Reshaping a helical minibinder against a Bacillota phosphatase domain

The target is a phosphotyrosine protein phosphatase I domain-containing protein from Bacillota.

Target sequence: MRVEKVLLVCSGNTCRSPMAAALLRALWRRADPGWDLQVDSAGIGAFPGLPAAPNAVAAMKARGIDLSGHRSQAVTDLEGYDLVLGMTRAHRDALRTRFPALAGRIFTLAEYAGVGGDLSDPFGGPLQAYEETAKALEEQLQAVVERILREGSAAQ

Starting binder, 73 residues: QERLRALRERYDRHLRELHRLGGEGGAAARRELEQMRREPPRSRDEAAVALWRAWQELSPADQAAFVREYRRQ

Predicted starting complex, target first:
Amino acid sequence: MRVEKVLLVCSGNTCRSPMAAALLRALWRRADPGWDLQVDSAGIGAFPGLPAAPNAVAAMKARGIDLSGHRSQAVTDLEGYDLVLGMTRAHRDALRTRFPALAGRIFTLAEYAGVGGDLSDPFGGPLQAYEETAKALEEQLQAVVERILREGSAAQ
Amino acid sequence: QERLRALRERYDRHLRELHRLGGEGGAAARRELEQMRREPPRSRDEAAVALWRAWQELSPADQAAFVREYRRQ
Repeated sequence: MRVEKVLLVCSGNTCRSPMAAALLRALWRRADPGWDLQVDSAGIGAFPGLPAAPNAVAAMKARGIDLSGHRSQAVTDLEGYDLVLGMTRAHRDALRTRFPALAGRIFTLAEYAGVGGDLSDPFGGPLQAYEETAKALEEQLQAVVERILREGSAAQ
Repeated sequence: QERLRALRERYDRHLRELHRLGGEGGAAARRELEQMRREPPRSRDEAAVALWRAWQELSPADQAAFVREYRRQ
């Protein structure tokens, strides 16, 4: 099946997952593959309505992306998403336990991208930590775009 | 280190509040919170997962009370 709707999940939906969603949207637009990808982000422990962390906003602004309008949301339901990417194994495992019928759509970002490890958490850290996280996200999300395109082509 | 300890203390406060809010309808949330006290989370993400599991077991009224209390902080 062709992936058309993706959810990026971290804990608070103020740092990693808003940056990940913004980067995926930008990379998808650059690839221009002929169909729209709807990209949302949410947090397992998120309280709704919070802005993205200032350093996440700054890291994205350095990449020409305006994250200042972001407002956090909690994970509520995963129906309708073709792909759900947690930032860590803890996120993936919790989501798979809560939504067992959807486990086949739920991965860590790193494993879906074909790389090892978990994405580091920049929370509470300096801008440099957020910039390093943004760079890692961009690299992994490029691999995600390539995989989505490859698997969407195989369906033909 | 000191940031990780501060984060754990914040999440432990929230776990205690969830335990307190888990009235008769929150018995399962209380059991989850008690298990988490015996095996505390090792990271912010594991703490968030623990809070999320416990929060899911609360009534809608208790969920709203928790969000209201969290926003005061």

The site on the target includes S11 and R16, a loop running from I44 to L50, a helix bearing A90 to R98, and a loop with D121 and F123. The binder meets it mainly with its third and fourth helices. All structures and binding outcomes here come from computation, not experiment. Swaps use binder numbering, and each design is compared with the template, the best design up to that point.

The thing to know about R3Q/L7A/D45E/R53M is that it is predicted to weaken the interaction. Of these residues, only D45, on the third helix, is well engaged, with hydrogen bonds to target S11 and H91 and a salt bridge to target R16. Glutamate keeps the charge but adds a carbon, which may misplace it. The variant has no reliable pose to confirm this, and the starting binder remains the template.

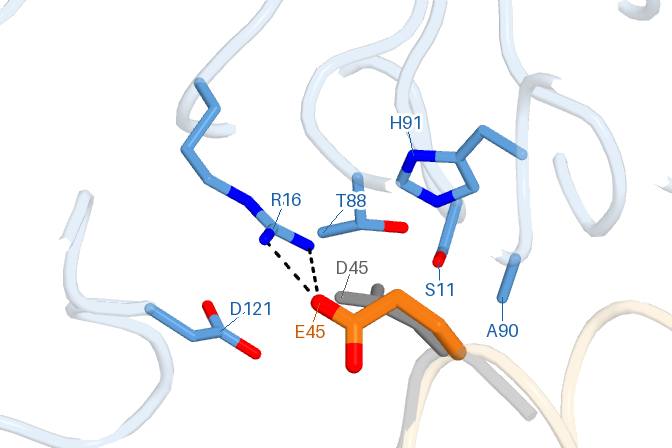
D45E near target S11, R16 and H91, with the old side chain gray, the new one orange and target residues blue. These views use one predicted model apiece and draw its polar contacts as dashes; the text counts only contacts that most of the models share.

Following R10P/R44N/E46D, predicted binding is sharply reduced, with no dependable pose. Binder R44 loses the charge behind its salt bridge to target D121, while proline at position 10 may distort the first helix. E46 only grazes target A90. The swaps cannot be judged separately, and none is kept.

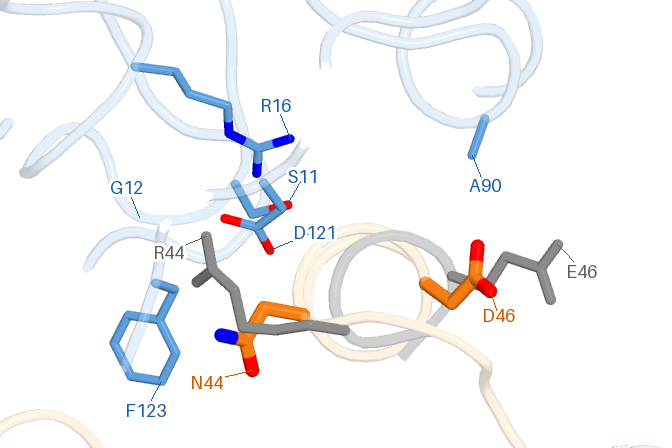
R44N/E46D laid onto the earlier pose, near target R16, A90, D121 and F123.

Assuming the binder acquires R44H, the complex is expected to be more stable. Arginine pairs with target D121 but also sits near the positive target R16. Histidine hydrogen bonds to D121 and still rests on target F123, and being mostly neutral it probably relieves the repulsion. The pose shifts, bringing binder L51 onto target F47 and drawing binder V49 off target A90 and A94. This becomes the template.

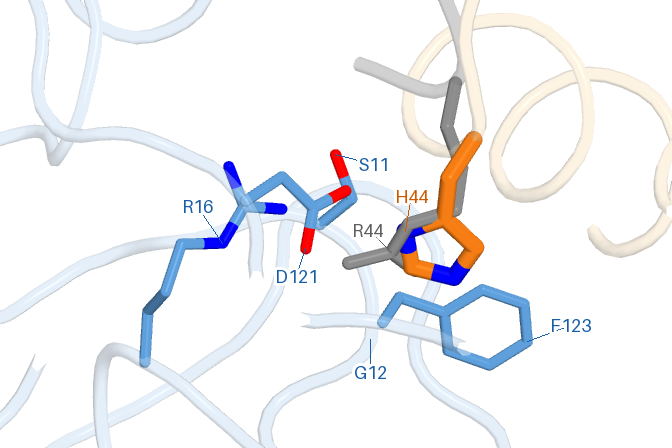
R44H beside target R16, D121 and F123.

H44L/D45L/V67I/R71N makes predicted binding much weaker, and no trustworthy pose emerges. Leucines can form neither binder H44's hydrogen bond to target D121 nor binder D45's links to target S11 and R16. Putting hydrocarbon against this polar patch is the likeliest cause, though the two fourth-helix swaps may contribute. The template stands.

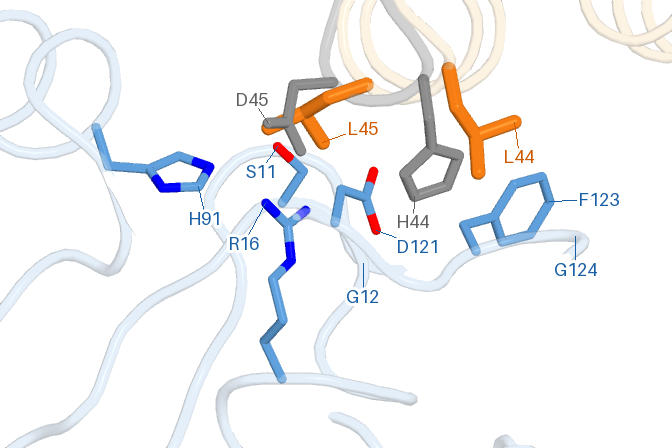
H44L/D45L laid onto the earlier pose, near target S11, R16 and D121.

The R3I/Q56I/Y70H variant is a keeper, predicted to bind better. Two positions without steady contacts gain them: binder I3 lies against target F123 and G124, and binder I56 against target R98. Binder H70 keeps tyrosine's contact with target F47 and trades target L50 for P48. As the pose shifts, first-helix Y11 and H14 reach target G45 and F47. The broader interface plausibly explains the gain, and all three swaps enter the template.

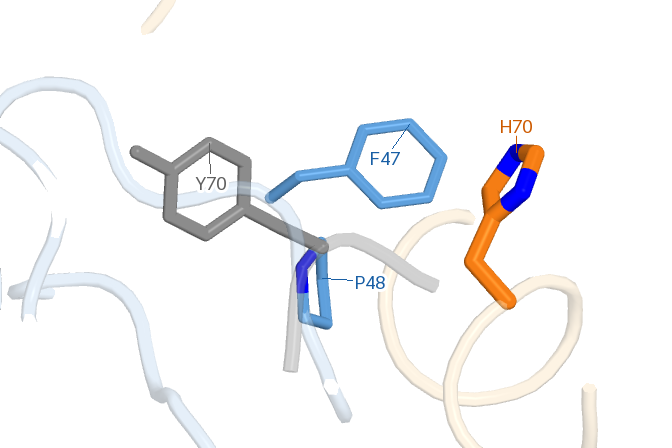
Y70H beside target F47 and P48, with the old binder laid onto the new pose.

The thing to know about A48L/L51G/V67I/R71K is that it greatly weakens the modelled interaction. Binder A48 nestles against target S11 and I44, where leucine may not fit. Glycine at 51 removes the side chain covering target G45 and can loosen the third helix. The other two swaps are conservative. No credible pose is available to test these readings, and the design is set aside.

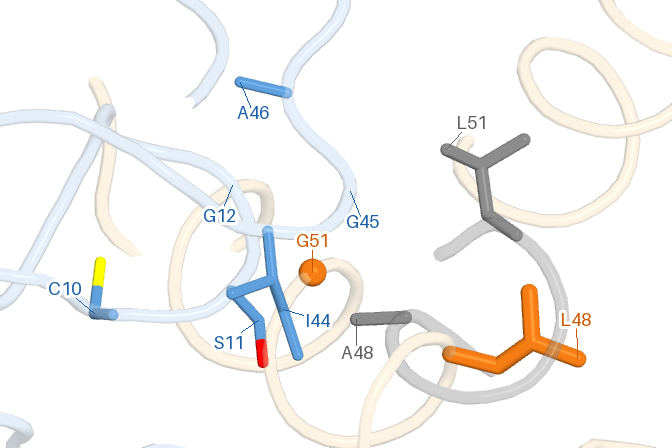
A48L/L51G laid onto the earlier pose, near target S11, I44 and G45.

Following H14N/V49I/W52F, predicted binding falls steeply. Binder W52 spans a largely hydrophobic pocket of target I44, V75, A94, L95, R98 and F99, whereas F52 here reaches only I44, A94 and R98. Binder N14 nearly lets go of target F47, and binder W55 loses target A74 and its hydrogen bond to the V75 backbone. Closer packing of binder I49 on target I44 and A90 apparently cannot compensate. No one swap can be blamed, and the template holds.

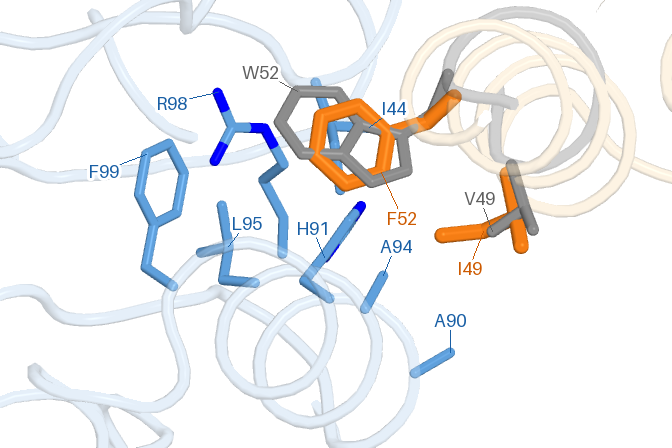
V49I/W52F against target I44, A90, A94 and R98.

Assuming the binder acquires H14V/W52V/F66Y, the complex is expected to be far less stable, and its pose is uncertain. Valine is probably too short to fill the pocket around binder 52, and at 14 it removes a ring lying on target F47. Y66 adds a hydroxyl where phenylalanine meets target F47 and P48. Nothing carries forward.

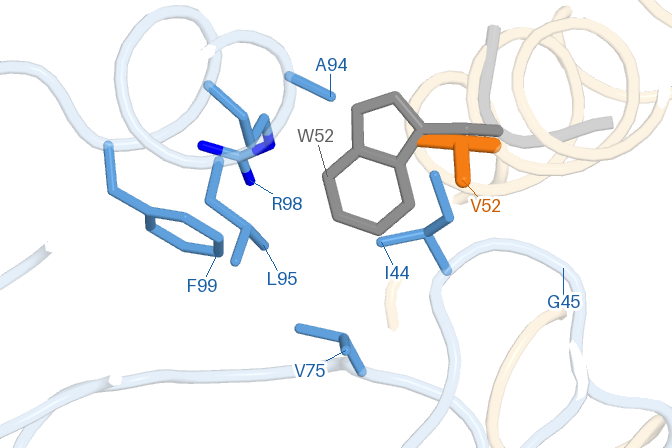
W52V laid onto the earlier pose, among target I44, V75, L95 and F99.

A48R/L51V/Q63L makes computed binding much weaker, again without a reliable pose. Arginine puts a long, charged chain where alanine sits close to target S11 and I44, so crowding is plausible. The design also shortens binder 51 over target G45 and changes binder 63 beside target T76. It is discarded.

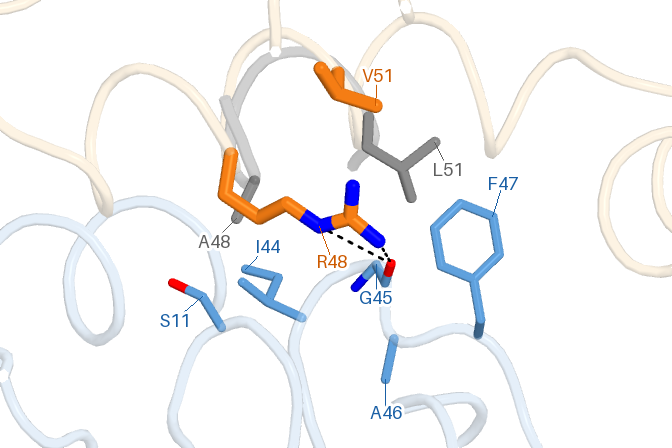
A48R/L51V near target S11, I44 and G45.

The A48E/L51F/V67F variant is one to drop, predicted to bind far worse. Glutamate brings bulk and the opposite charge to binder 48, which suggests that size matters there more than the sign of the charge. The new rings near target G45 and P48 could also interfere, and the pose is too uncertain to tell.

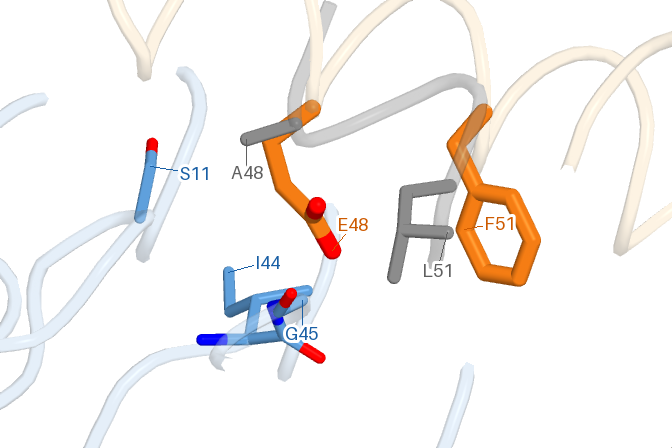
A48E/L51F near target S11, I44 and G45.

The thing to know about L18I/L51F/W52F/H70Y is that it is predicted to strengthen the interaction. Binder F51 covers target G45, and F52 keeps all of tryptophan's pocket partners except target F99. Restored Y70 rests on target F47, now joined by binder R10 and Y11, while I18 makes no steady contact. Binder V49 gains target I44, though binder H44 leaves target F123. L51F and W52F each appeared in a poorer design, so their effect seems to depend on the accompanying swaps. All four pass into the template.

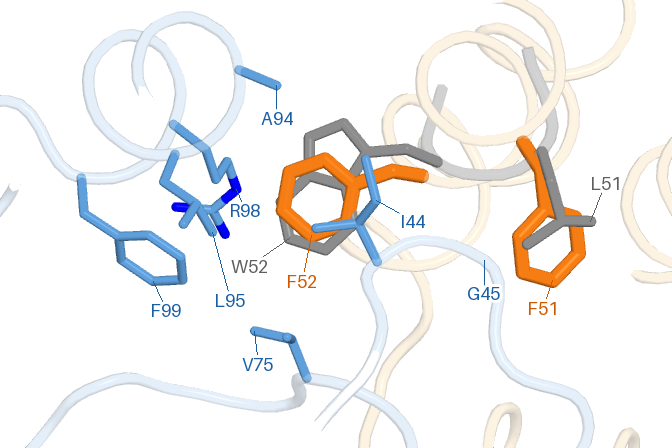
L51F/W52F against target I44, G45, V75, L95 and R98.

Following I3E/Y11E/W55P/R72A, predicted binding is greatly reduced, with no dependable pose. Binder Y11 and W55 both combine packing with a hydrogen bond to target backbone, at G45 and V75 respectively, and both rings are removed. Proline may also break the third helix, and binder E3 places a charge near target F123. With several possible causes, the template stays unchanged.

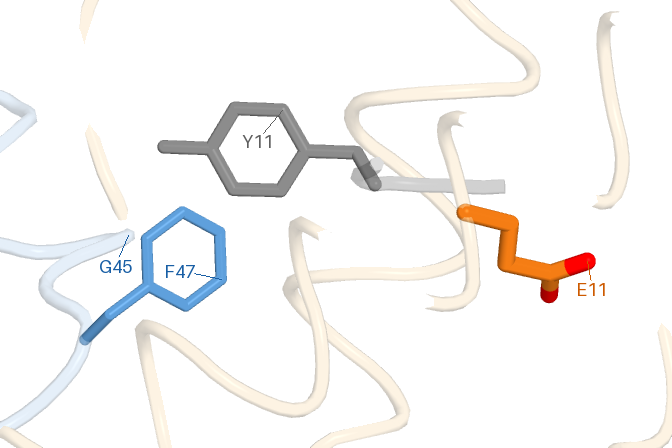
Y11E laid onto the earlier pose, beside target G45 and F47.

Assuming the binder acquires A48P/E57L/Q63L, the modelled complex is far less stable, and its pose is unresolved. Proline is compact but lacks the backbone hydrogen a helix needs, so it may deform the stretch facing target S11 and I44. E57L also removes a salt bridge to target R98. These swaps are left behind.

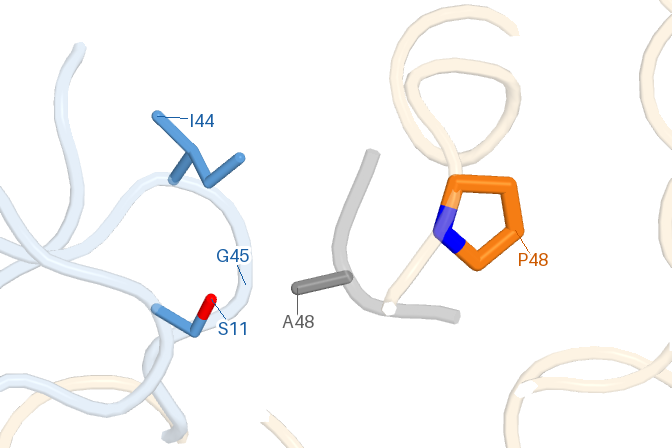
A48P laid onto the earlier pose, near target S11, I44 and G45.

F52V makes predicted binding much weaker. As a lone swap, it ties the loss to this position. The ring reaches target I44, V75, A94, L95 and R98, while the valine variant has no convincing pose. Hydrophobicity without enough bulk seems insufficient, and F52 stays.

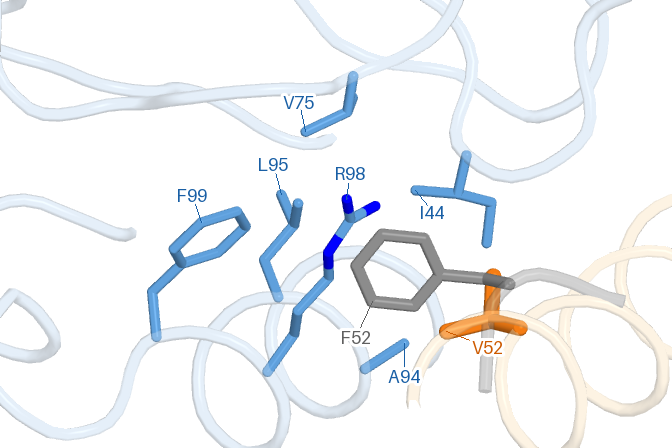
F52V among target I44, V75, A94, L95 and R98.

The I3R variant brings no clear gain or loss in predicted binding. Arginine gives up target F123 but still touches target G124 and hydrogen bonds to its backbone, perhaps an even trade. This suggests that R3I was not the main source of the earlier gain. The template keeps I3.

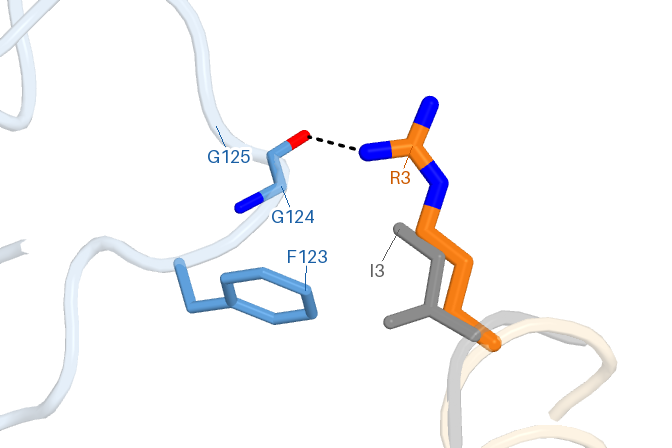
I3R beside target F123 and G124.

The thing to know about R10M/F52E/R71K is that it severely weakens the predicted interaction. Binder E52 forms a salt bridge with target R98, but of its other pocket partners it keeps only I44. The pose shifts, binder M10 loses target F47, and binder Y11 leaves both G45 and F47. Binder K71 gains a hydrogen bond to the target P48 backbone, yet the new polar contacts appear not to repay the lost packing. The template is retained.

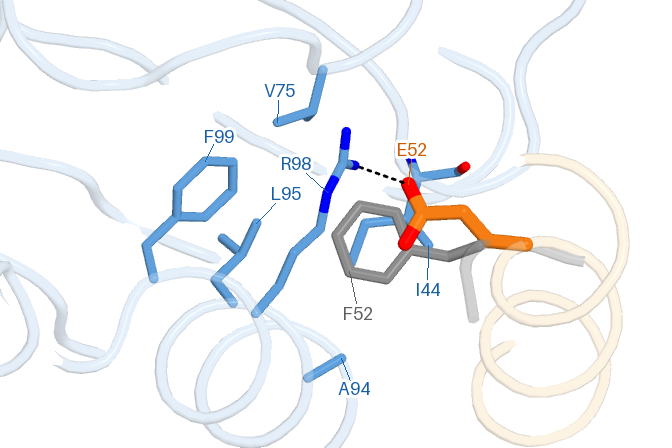
F52E among target I44, V75, L95 and R98.

The best design overall carries R3I/L18I/R44H/L51F/W52F/Q56I, with position 70 back at tyrosine. It is predicted to bind far better than the start, through a confidently modelled interface.

Final binder: QEILRALRERYDRHLREIHRLGGEGGAAARRELEQMRREPPRSHDEAAVAFFRAWIELSPADQAAFVREYRRQ

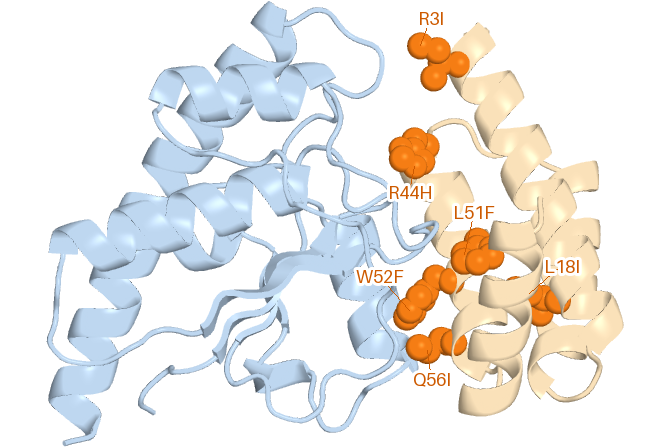
The final complex, with the target pale blue, the binder pale orange and side chains that differ from the start as orange spheres.

The predictions favor a binder anchored by its third helix, and lone swaps give the firmest evidence at two positions. Binder 52 needs a large aromatic, phenylalanine or tryptophan, in the pocket between target I44, V75 and L95. Binder 44 does better with histidine than arginine, apparently because it engages target D121 without repelling R16.

The remaining preferences rest mostly on combined swaps. They favor aspartate at binder 45 for target S11, R16 and H91, alanine at 48, and leucine or phenylalanine at 51 over target G45. Binder W55, I56 and E57 extend the contact to target V75 and R98, while binder Y11, H14 and Y70 gather rings around target F47. Binder 3 accepts isoleucine or arginine. The changes to avoid are larger side chains at 48, leucines at 44 and 45, prolines within the helices, and small or charged replacements for the ring at 52.